# Varying an antibody against a bacterial amidase effector

A tryptophan set in a loop, on a surface rich in arginine and lysine, is the most distinctive residue of this site on the bacterial type VI secretion amidase effector 2 protein. The binder is an antibody Fv. Nothing here is measured at the bench: structures and binding outcomes alike are computed.

Target sequence: MPYVYANAKALQDTEKVGNHHQCVELIQHYIRVGQASTWQQGAAVFGNKNIEVGTVIATFVNGRYPNHNSGNHAAFFLGQDTGGIWVMDQWKDDIAKPRVSKRYIRKLHNGSVRSDGTYIRMSNNAEAYFIVE

Starting antibody: VH: EVQLVQSGAEVKKPGSSVKVSCKASGGTFSDSIISWVRQAPGQGLEWMGGIYPGDDDTNYAQKFQGRVTITADESTSTAYMELSSLRSEDTAVYYCARDDDGSMGDLLRSWGQGTLVTVSS VL: NFMLTQPHSVSESPGKTVTISCTRSSGSIERNEVYWYQQRPGSAPTTVIYRDKNAHSGVPDRFSGSIDSSSNSASLTISGLKTEDEADYYCQSFDDTNEVMVFGGGTKLTVL

This is the structural model for those sequences.
């Protein structure tokens, strides 16, 4: 079953959370989702009209949320249009991301998936996001 | 810390081509976008295009489509911008700039020192 | 395609406050992040502010950004103006429809 944090929109401009301000720590702070290594890849986000605001979404590699230093991401879903998705997120970079805030992640024009099954520009590719279950 | 070092100044004749290099150090070359931005004397910044080296995914500003080619060599952590059919109005300082994972693809955090290309008539 | 329009120049005395505007011609200013860059003469640009909030680490607190959705614009505000702030300032956003970066025309700040 999807995880939903109903108050996700209210997080705009709040202080970043967790010891390392990682994207996963935002999710784990506000909702009980367990360790990211246990997350299951659910339905695709982009183009899916049945996603509740506040739903936890993430990038996946071979059905799992990887323990990589870059390229993987998790956020709260806020909405979408034909060009991309809106999310509420954080990450460690204080220059680009001083607080928890919403942002738009665009659909890419080029093909979304590499030959090895990974998504092109994964954390910055709307088509790379799936519901966390 | 990411640093970007560009090739030296060039003087070119109209109708010829120029290829400027941009060597990155620090960070992970394949996980970032390298953009090329030019600035004519006394003018503003103009984005030319960019490349994601991990899969050679390129995008170009429409003004330069067909004249610009941006490439990357992961083994040397070097990006290249080649502009063909040069005209006098292509005289400019050419910058490479790199976003990183922290910017999520839209922030040009690190800039090269710039390469002056002069197209003399 | 959208354009970002900035005033060509602004000037103000040391110690005062100046505001540089950046108006987006089509689509919402909130759709894409707005970044501000400072370029001193003879130098490459540097980043000074993220979207509509405080300057990032290493930039004085007297630099701030804001977004006004009703006028579809972003603003860079510099208070306590110093002579070292004299530079060209560019706003930048991303056009996700055409996958291109868009710069404003630039604003020359003179500190008199």
């Amino acid at each position: 079953m999807p995880y939903v944090y109903a108050n996700a929109k209210a997080l705009q401009d709040t202080e970043k959370v967790g010891n390392h301000h990682q994207c996963v720590e935002l999710i784990q702070h506000y909702i009980r989702v367990g360790q990211a290594s246990t997350w299951q890849q659910g339905a695709a986000v982009f183009g899916n009209k049945n996603i509740e605001v506040g739903t936890v979404i993430a990038t996946f590699v071979n059905g799992r949320y990887p323990n990589h230093n870059s390229g993987n991401h998790a956020a709260f879903f806020l909405g979408q249009d034909t060009g991309g998705i809106w999310v509420m997120d954080q990450w460690k970079d204080d220059i680009a991301k001083p607080r928890v805030s919403k942002r738009y992640i665009r659909k890419l024009h080029n093909g979304s998936v590499r030959s090895d099954g990974t998504y092109i520009r994964m954390s910055n590719n709307a088509e790379a996001y799936f519901i966390v279950e | 810390e990411v640093q970007l070092v560009q090739s030296g100044a060039e003087v070119k004749k109209p109708g010829s081509s120029v290829k400027v290099s941009c060597k990155a150090s620090g960070g992970t070359f394949s996980d970032s976008i390298i953009s090329w931005v030019r600035q004519a004397p006394g003018q503003g910044l103009e984005w030319m295009g960019g490349i994601y080296p991990g899969d050679d995914d390129t995008n170009y500003a429409q003004k330069f489509q067909g004249r610009v080619t941006i490439t990357a060599d992961e083994s040397t952590s070097t990006a290249y911008m080649e502009l063909s059919s040069l005209r006098s109005e292509d005289t400019a300082v050419y910058y490479c700039a790199r976003d990183d994972d922290g910017s999520m693809g839209d922030l040009l955090r690190s800039w090269g020192q710039g390469t002056l290309v002069t197209v003399s008539s | 395609n959208f354009m970002l329009t900035q005033p060509h120049s602004v000037s103000e005395s040391p110690g005062k406050t100046v505001t540089i505007s950046c108006t987006r011609s089509s689509g919402s200013i909130e759709r894409n992040e707005v970044y501000w860059y400072q370029q001193r003469p003879g130098s490459a640009p540097t980043t000074v502010i993220y979207r509509d909030k405080n300057a990032h680490s290493g930039v004085p607190d007297r630099f701030s950004g804001s977004i006004d959705s009703s006028s579809n614009s972003a603003s860079l505000t510099i208070s306590g103006l110093k002579t070292e702030d004299e530079a060209d300032y560019y706003c930048q956003s991303f056009d996700d429809t055409n996958e291109v970066m868009v710069f404003g025309g630039g604003t020359k700040l003179t500190v008199l």

Antibody residues carry H: for the heavy chain or L: for the light, and target residues have no prefix. Numbering runs sequentially along each chain. Each candidate is compared with its parent, the best design so far. The first parent is the starting antibody, which has no reliable predicted placement on the target.

## 1. Positions H:107 and L:53

Mutating L to K at position H:107 in CDR-H3 and K to Q at position L:53 in CDR-L2 is predicted to impair binding. One loop gains a positive charge and the other loses one. Neither design docks convincingly, so contacts cannot explain the result.

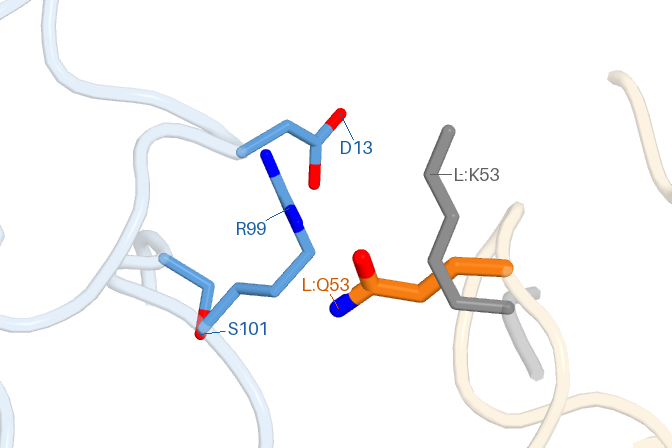
K to Q at position L:53 is shown near target D13, R99 and S101, with the old side chain gray, the new one orange and target residues blue. Dashes in these pictures mark polar contacts in a single prediction; the text follows the consensus of the predictions, so the two can differ.

## 2. Positions L:30 and L:50

With E to R at position L:30 in CDR-L1 and Y to N at framework position L:50, the candidate comes out behind in the prediction. It reverses a charge and removes an aromatic ring, but its placement stays uncertain and the two effects cannot be separated.

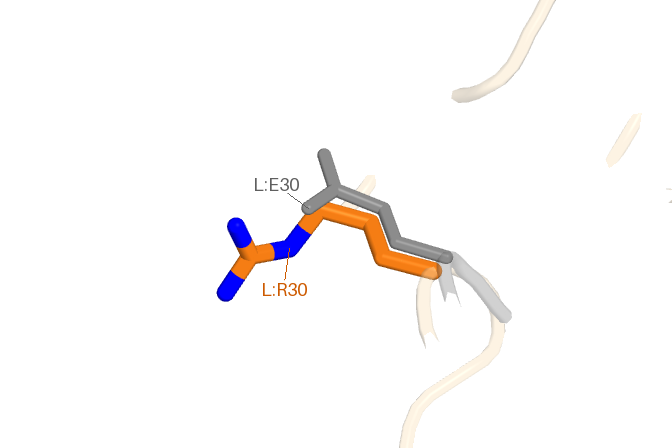
E to R at position L:30, with the parent overlaid on the new pose and no target residue near enough to draw.

## 3. Position L:30

On its own, E to R at position L:30 underperforms in silico. There is still no dependable pose, though another arginine plausibly suits this basic surface poorly. The starting antibody remains the parent.

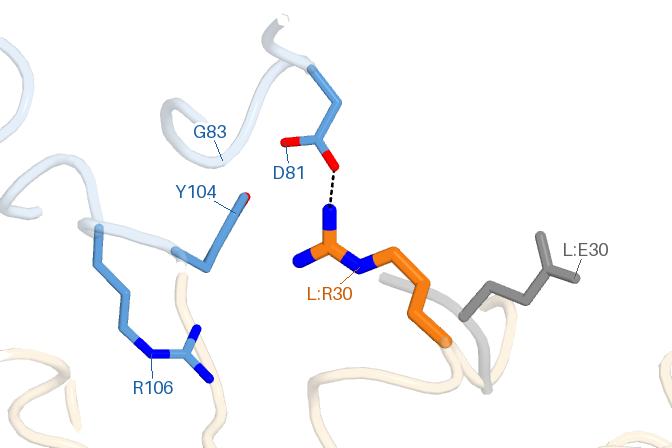
E to R at position L:30 near target D81, G83, Y104 and R106, with the parent overlaid on the new pose.

## 4. Position H:33

Changing I to D at position H:33 in CDR-H1 is predicted to improve binding greatly. The antibody now takes a defined pose, in which H:D33 forms a salt bridge with target R121. Isoleucine has no charge to offer that arginine, so the new carboxylate probably helps fix the heavy chain in place. This candidate becomes the parent.

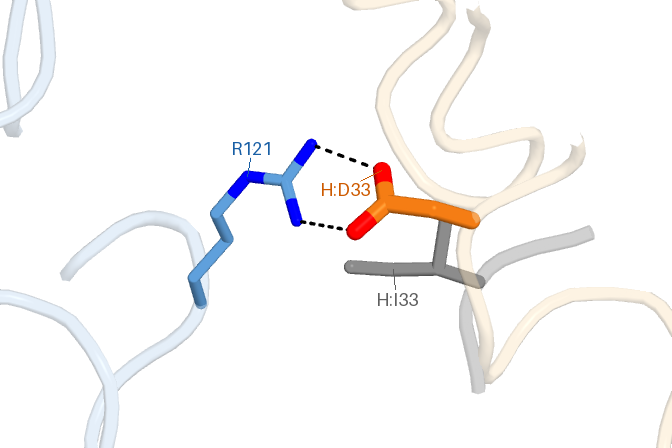
I to D at position H:33 beside target R121.

## 5. Positions L:51 and L:52

Two CDR-L2 mutations, R to I at position L:51 and D to Y at position L:52, come out far ahead in the prediction. L:R51 hydrogen-bonds to the backbone of target A96 but lies close to the similarly charged K97, whereas isoleucine makes no lasting contact. L:D52 has no steady partner, whereas tyrosine rests against target P98 and R99.

Relief of repulsion and new packing may both contribute, since aromatic rings sit well against proline and arginine. Both mutations are carried forward.

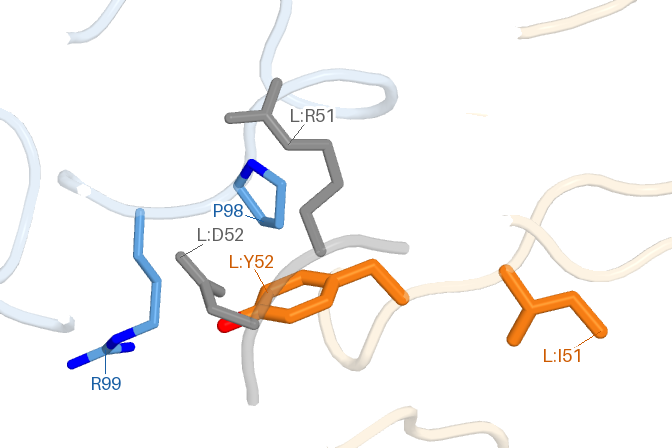
R to I at position L:51 and D to Y at position L:52 near target P98 and R99, with the parent overlaid on the new pose.

## 6. Position L:52

Reverting Y to D at position L:52 is predicted to impair binding severely. Aspartate only grazes target P98 and gives up the contact with R99. This single change suggests that the tyrosine's packing matters greatly, at least while isoleucine occupies L:51.

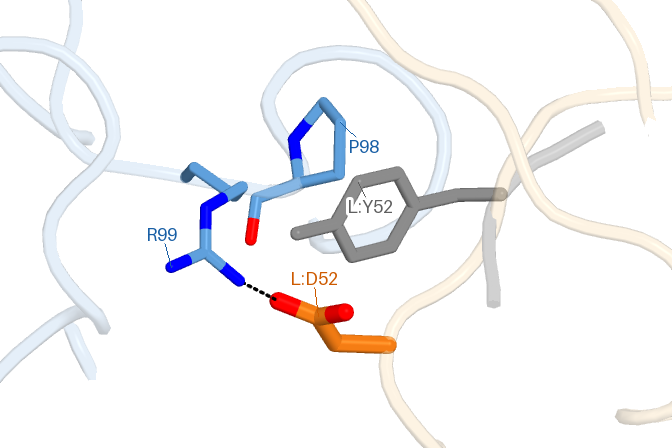
Y to D at position L:52 near target P98 and R99, with the parent overlaid on the new pose.

## 7. Positions H:107, L:30 and L:32

This candidate combines L to F at position H:107, E to Y at position L:30 and N to S at position L:32, and it underperforms badly in silico. In the parent, H:L107 brushes target I95 and A96, L:N32 brushes Y104, and L:E30 forms a salt bridge with K102. The candidate cannot be placed reliably. Losing the bridge is a plausible cause, but no mutation is isolated.

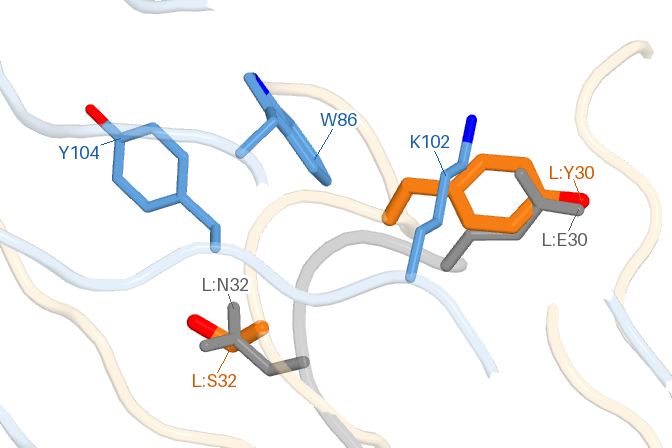
E to Y at position L:30 and N to S at position L:32 near target W86, K102 and Y104.

## 8. Positions H:59 and L:52

Pairing N to R at position H:59 in CDR-H2 with Y to I at position L:52 leaves the candidate far behind in the prediction. Where asparagine lightly touches target R121, arginine brings positive charge near both R106 and R121. Isoleucine keeps the P98 contact but not the one with R99.

Elsewhere, H:M104 trades target H73 for R103, L:E30 stops packing against K102, and L:R31 loses its backbone hydrogen bond with Y104. Repulsion and thinner packing may share the blame.

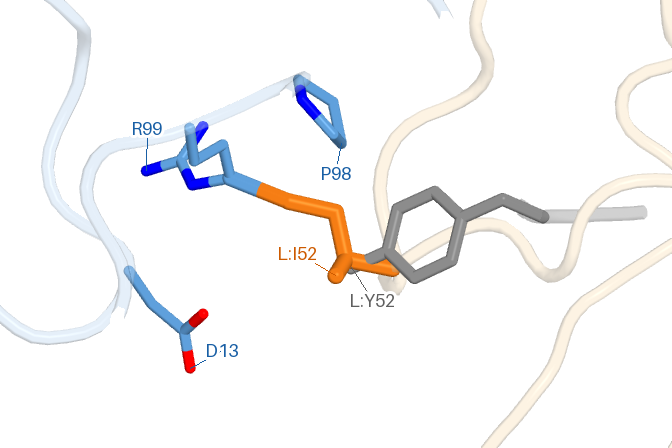
Y to I at position L:52 near target D13, P98 and R99, with the parent overlaid on the new pose.

## 9. Positions H:57, L:52 and L:94

Together, D to Y at position H:57, Y to F at position L:52 and F to I at position L:94 are predicted to impair binding sharply. In CDR-H2, H:57 exchanges its salt bridge with target R121 for packing against I120 and R121. L:F52 leaves P98 and R99 and merely skims D13, while L:94 in CDR-L3 still meets R106.

The pose shifts. Salt bridges form from H:D106 to target R106 and from L:R31 to D81, but light-chain links to A96, K97 and Y104 disappear. The gains apparently fail to offset the losses.

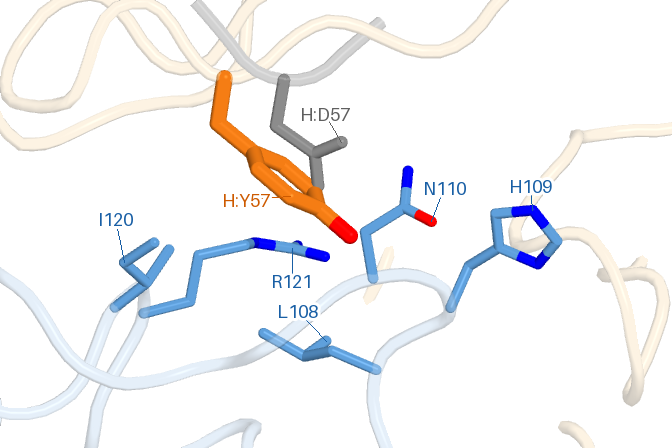
D to Y at position H:57 near target L108, H109, N110, I120 and R121.

## 10. Positions H:33, H:56 and L:52

The combination of D to I at position H:33, D to G at position H:56 and Y to A at position L:52 falls far behind in the prediction. No credible pose remains. H:D56 has no stable contact in the parent, so the likelier causes are the lost bridge to target R121 and the missing ring against P98 and R99.

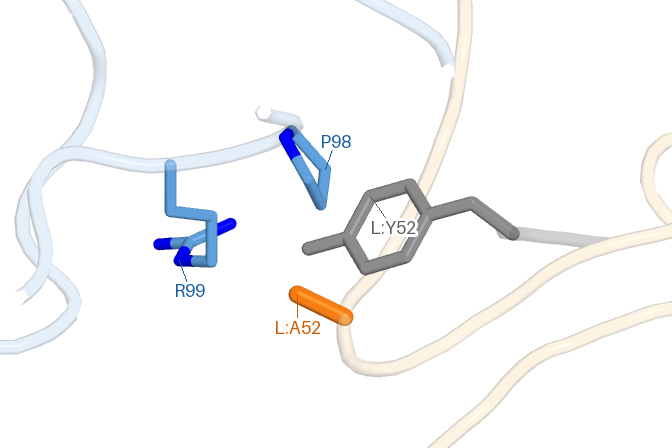
Y to A at position L:52 near target P98 and R99, with the candidate overlaid on the parent's pose.

## 11. Positions H:33 and L:32

Carrying D to T at position H:33 and N to E at position L:32, this candidate strongly underperforms in silico. Its placement becomes uncertain. Threonine is polar but neutral and cannot reproduce the salt bridge with target R121. The glutamate, replacing an asparagine at the edge of Y104, may also contribute.

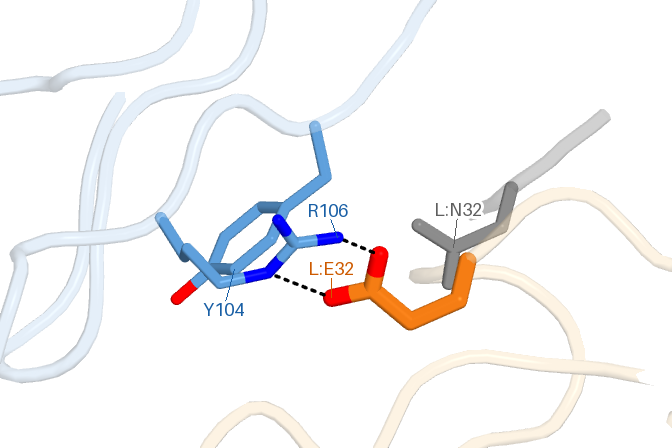
N to E at position L:32 near target Y104 and R106.

## 12. Positions H:59 and L:96

Mutating N to E at position H:59 and D to Y at position L:96 is predicted to impair binding greatly. In the parent, H:N59 just reaches target R121 and L:D96 nestles against Y104 and R106; the candidate has no trustworthy pose. Tyrosine may be too bulky, or glutamate may crowd an already acidic CDR-H2, but the contacts do not settle this.

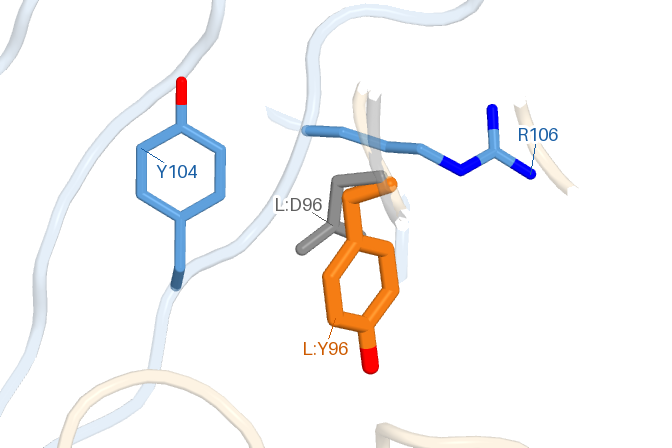
D to Y at position L:96 near target Y104 and R106, with the candidate overlaid on the parent's pose.

## 13. Positions H:33, L:33 and L:52

With D to I at position H:33, E to F at position L:33 and Y to A at position L:52, the design comes out far behind in the prediction. H:33 loses its bridge to target R121, and L:33 swaps a bridge to K97 for packing against W91, K97 and R103. Alanine at L:52 retains only P98.

H:D55 moves from target R114 and I120 to pair with R121, and H:Y52 gains a hydrogen bond to R106. These rearrangements seem insufficient to replace what is removed.

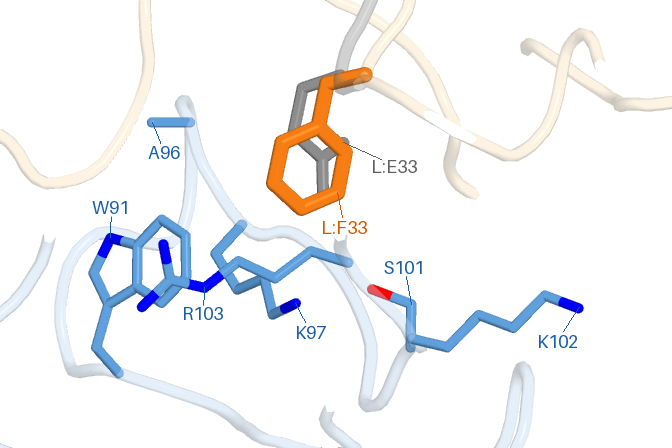
E to F at position L:33 among target W91, A96, K97, S101, K102 and R103.

## 14. Positions H:105, L:51 and L:52

Combining G to T at position H:105, I to R at position L:51 and Y to D at position L:52 outperforms the parent in silico. In CDR-H3, glycine scarcely reaches target W91, the loop tryptophan, whereas threonine packs against both W91 and A96. L:51 still has no steady partner, and L:52 gives up P98 and R99.

The light chain resettles: L:A55 meets target P98 and L:R31 bridges to D81, while the K97 bridge and hydrogen bonds to the A96 and Y104 backbones are lost. This design differs from candidate 4 only by the threonine, yet beats the design that displaced it. That points to the threonine, probably through filling space beside W91. All three mutations are kept.

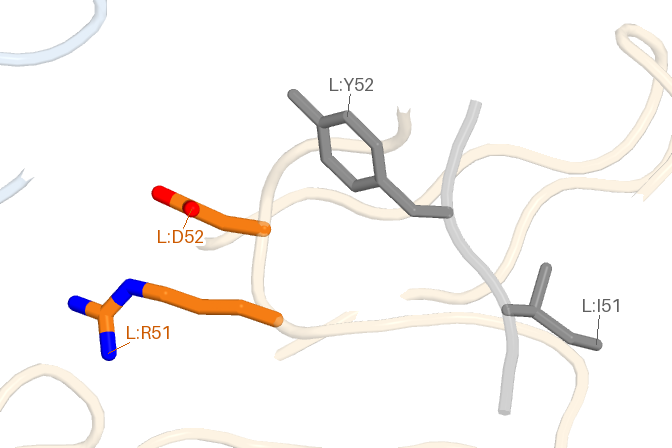
Y to D at position L:52 and I to R at position L:51, with the parent overlaid on the new pose and no target residue near enough to draw.

## 15. Positions H:104, H:109 and L:31

Changing M to G at position H:104, R to Y at position H:109 and R to G at position L:31 is predicted to impair binding severely. In the parent, H:M104 lies against target H73, W91 and S123. H:R109 pairs with D93 and touches I95, while L:R31 pairs with D81 and contacts W86 and Y104. Removing so much at once probably explains why no reliable pose survives, though the individual costs are unknown.

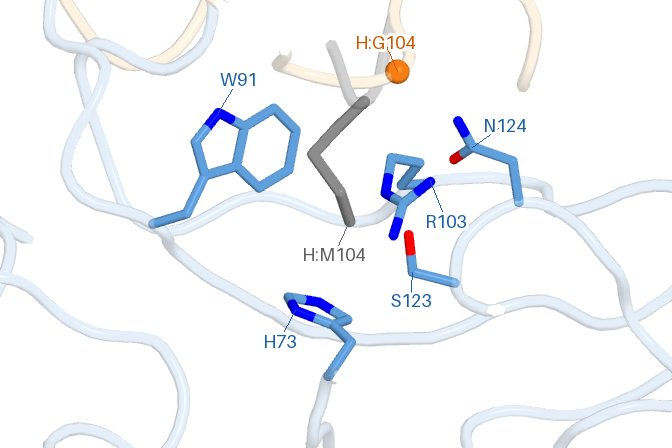
M to G at position H:104 near target H73, W91, R103, S123 and N124, with the candidate overlaid on the parent's pose.

## What the target wants from a binder

Candidate 14 is the best overall, far ahead of the start in the prediction and with a confidently modelled interface. Its only net mutations are I to D at position H:33 and G to T at position H:105.

Final antibody: VH: EVQLVQSGAEVKKPGSSVKVSCKASGGTFSDSDISWVRQAPGQGLEWMGGIYPGDDDTNYAQKFQGRVTITADESTSTAYMELSSLRSEDTAVYYCARDDDGSMTDLLRSWGQGTLVTVSS VL: NFMLTQPHSVSESPGKTVTISCTRSSGSIERNEVYWYQQRPGSAPTTVIYRDKNAHSGVPDRFSGSIDSSSNSASLTISGLKTEDEADYYCQSFDDTNEVMVFGGGTKLTVL

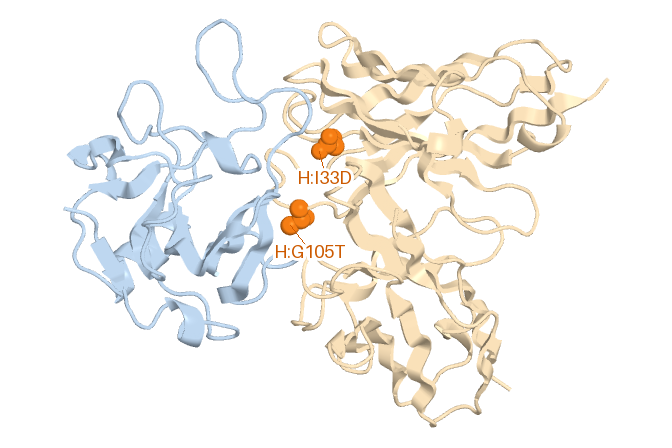
The whole final complex, with the target pale blue, the antibody pale orange and side chains that differ from the start as orange spheres.

The predictions favor acidic side chains facing the target's basic residues. The clearest case is H:D33, which joins H:D57 at R121. The final model also pairs H:D55 with R114, L:E30 with K102 and L:E99 with R106. Positive side chains fit where the target offers an acid: H:R109 at D93, L:R31 at D81 and L:K53 at D13.

Around target W91, the predictions favor side chains that fill space, namely threonine at H:105 beside methionine at H:104. Tyrosine at L:52 is favored alongside L:I51, but the best design does without it and reaches P98 through L:A55.

They disfavor neutral replacements for H:D33 and arginine at L:30. On the weaker evidence of combined mutations, they also argue against arginine at H:59, replacing salt-bridging acids with aromatic rings, and trimming well-packed side chains to glycine.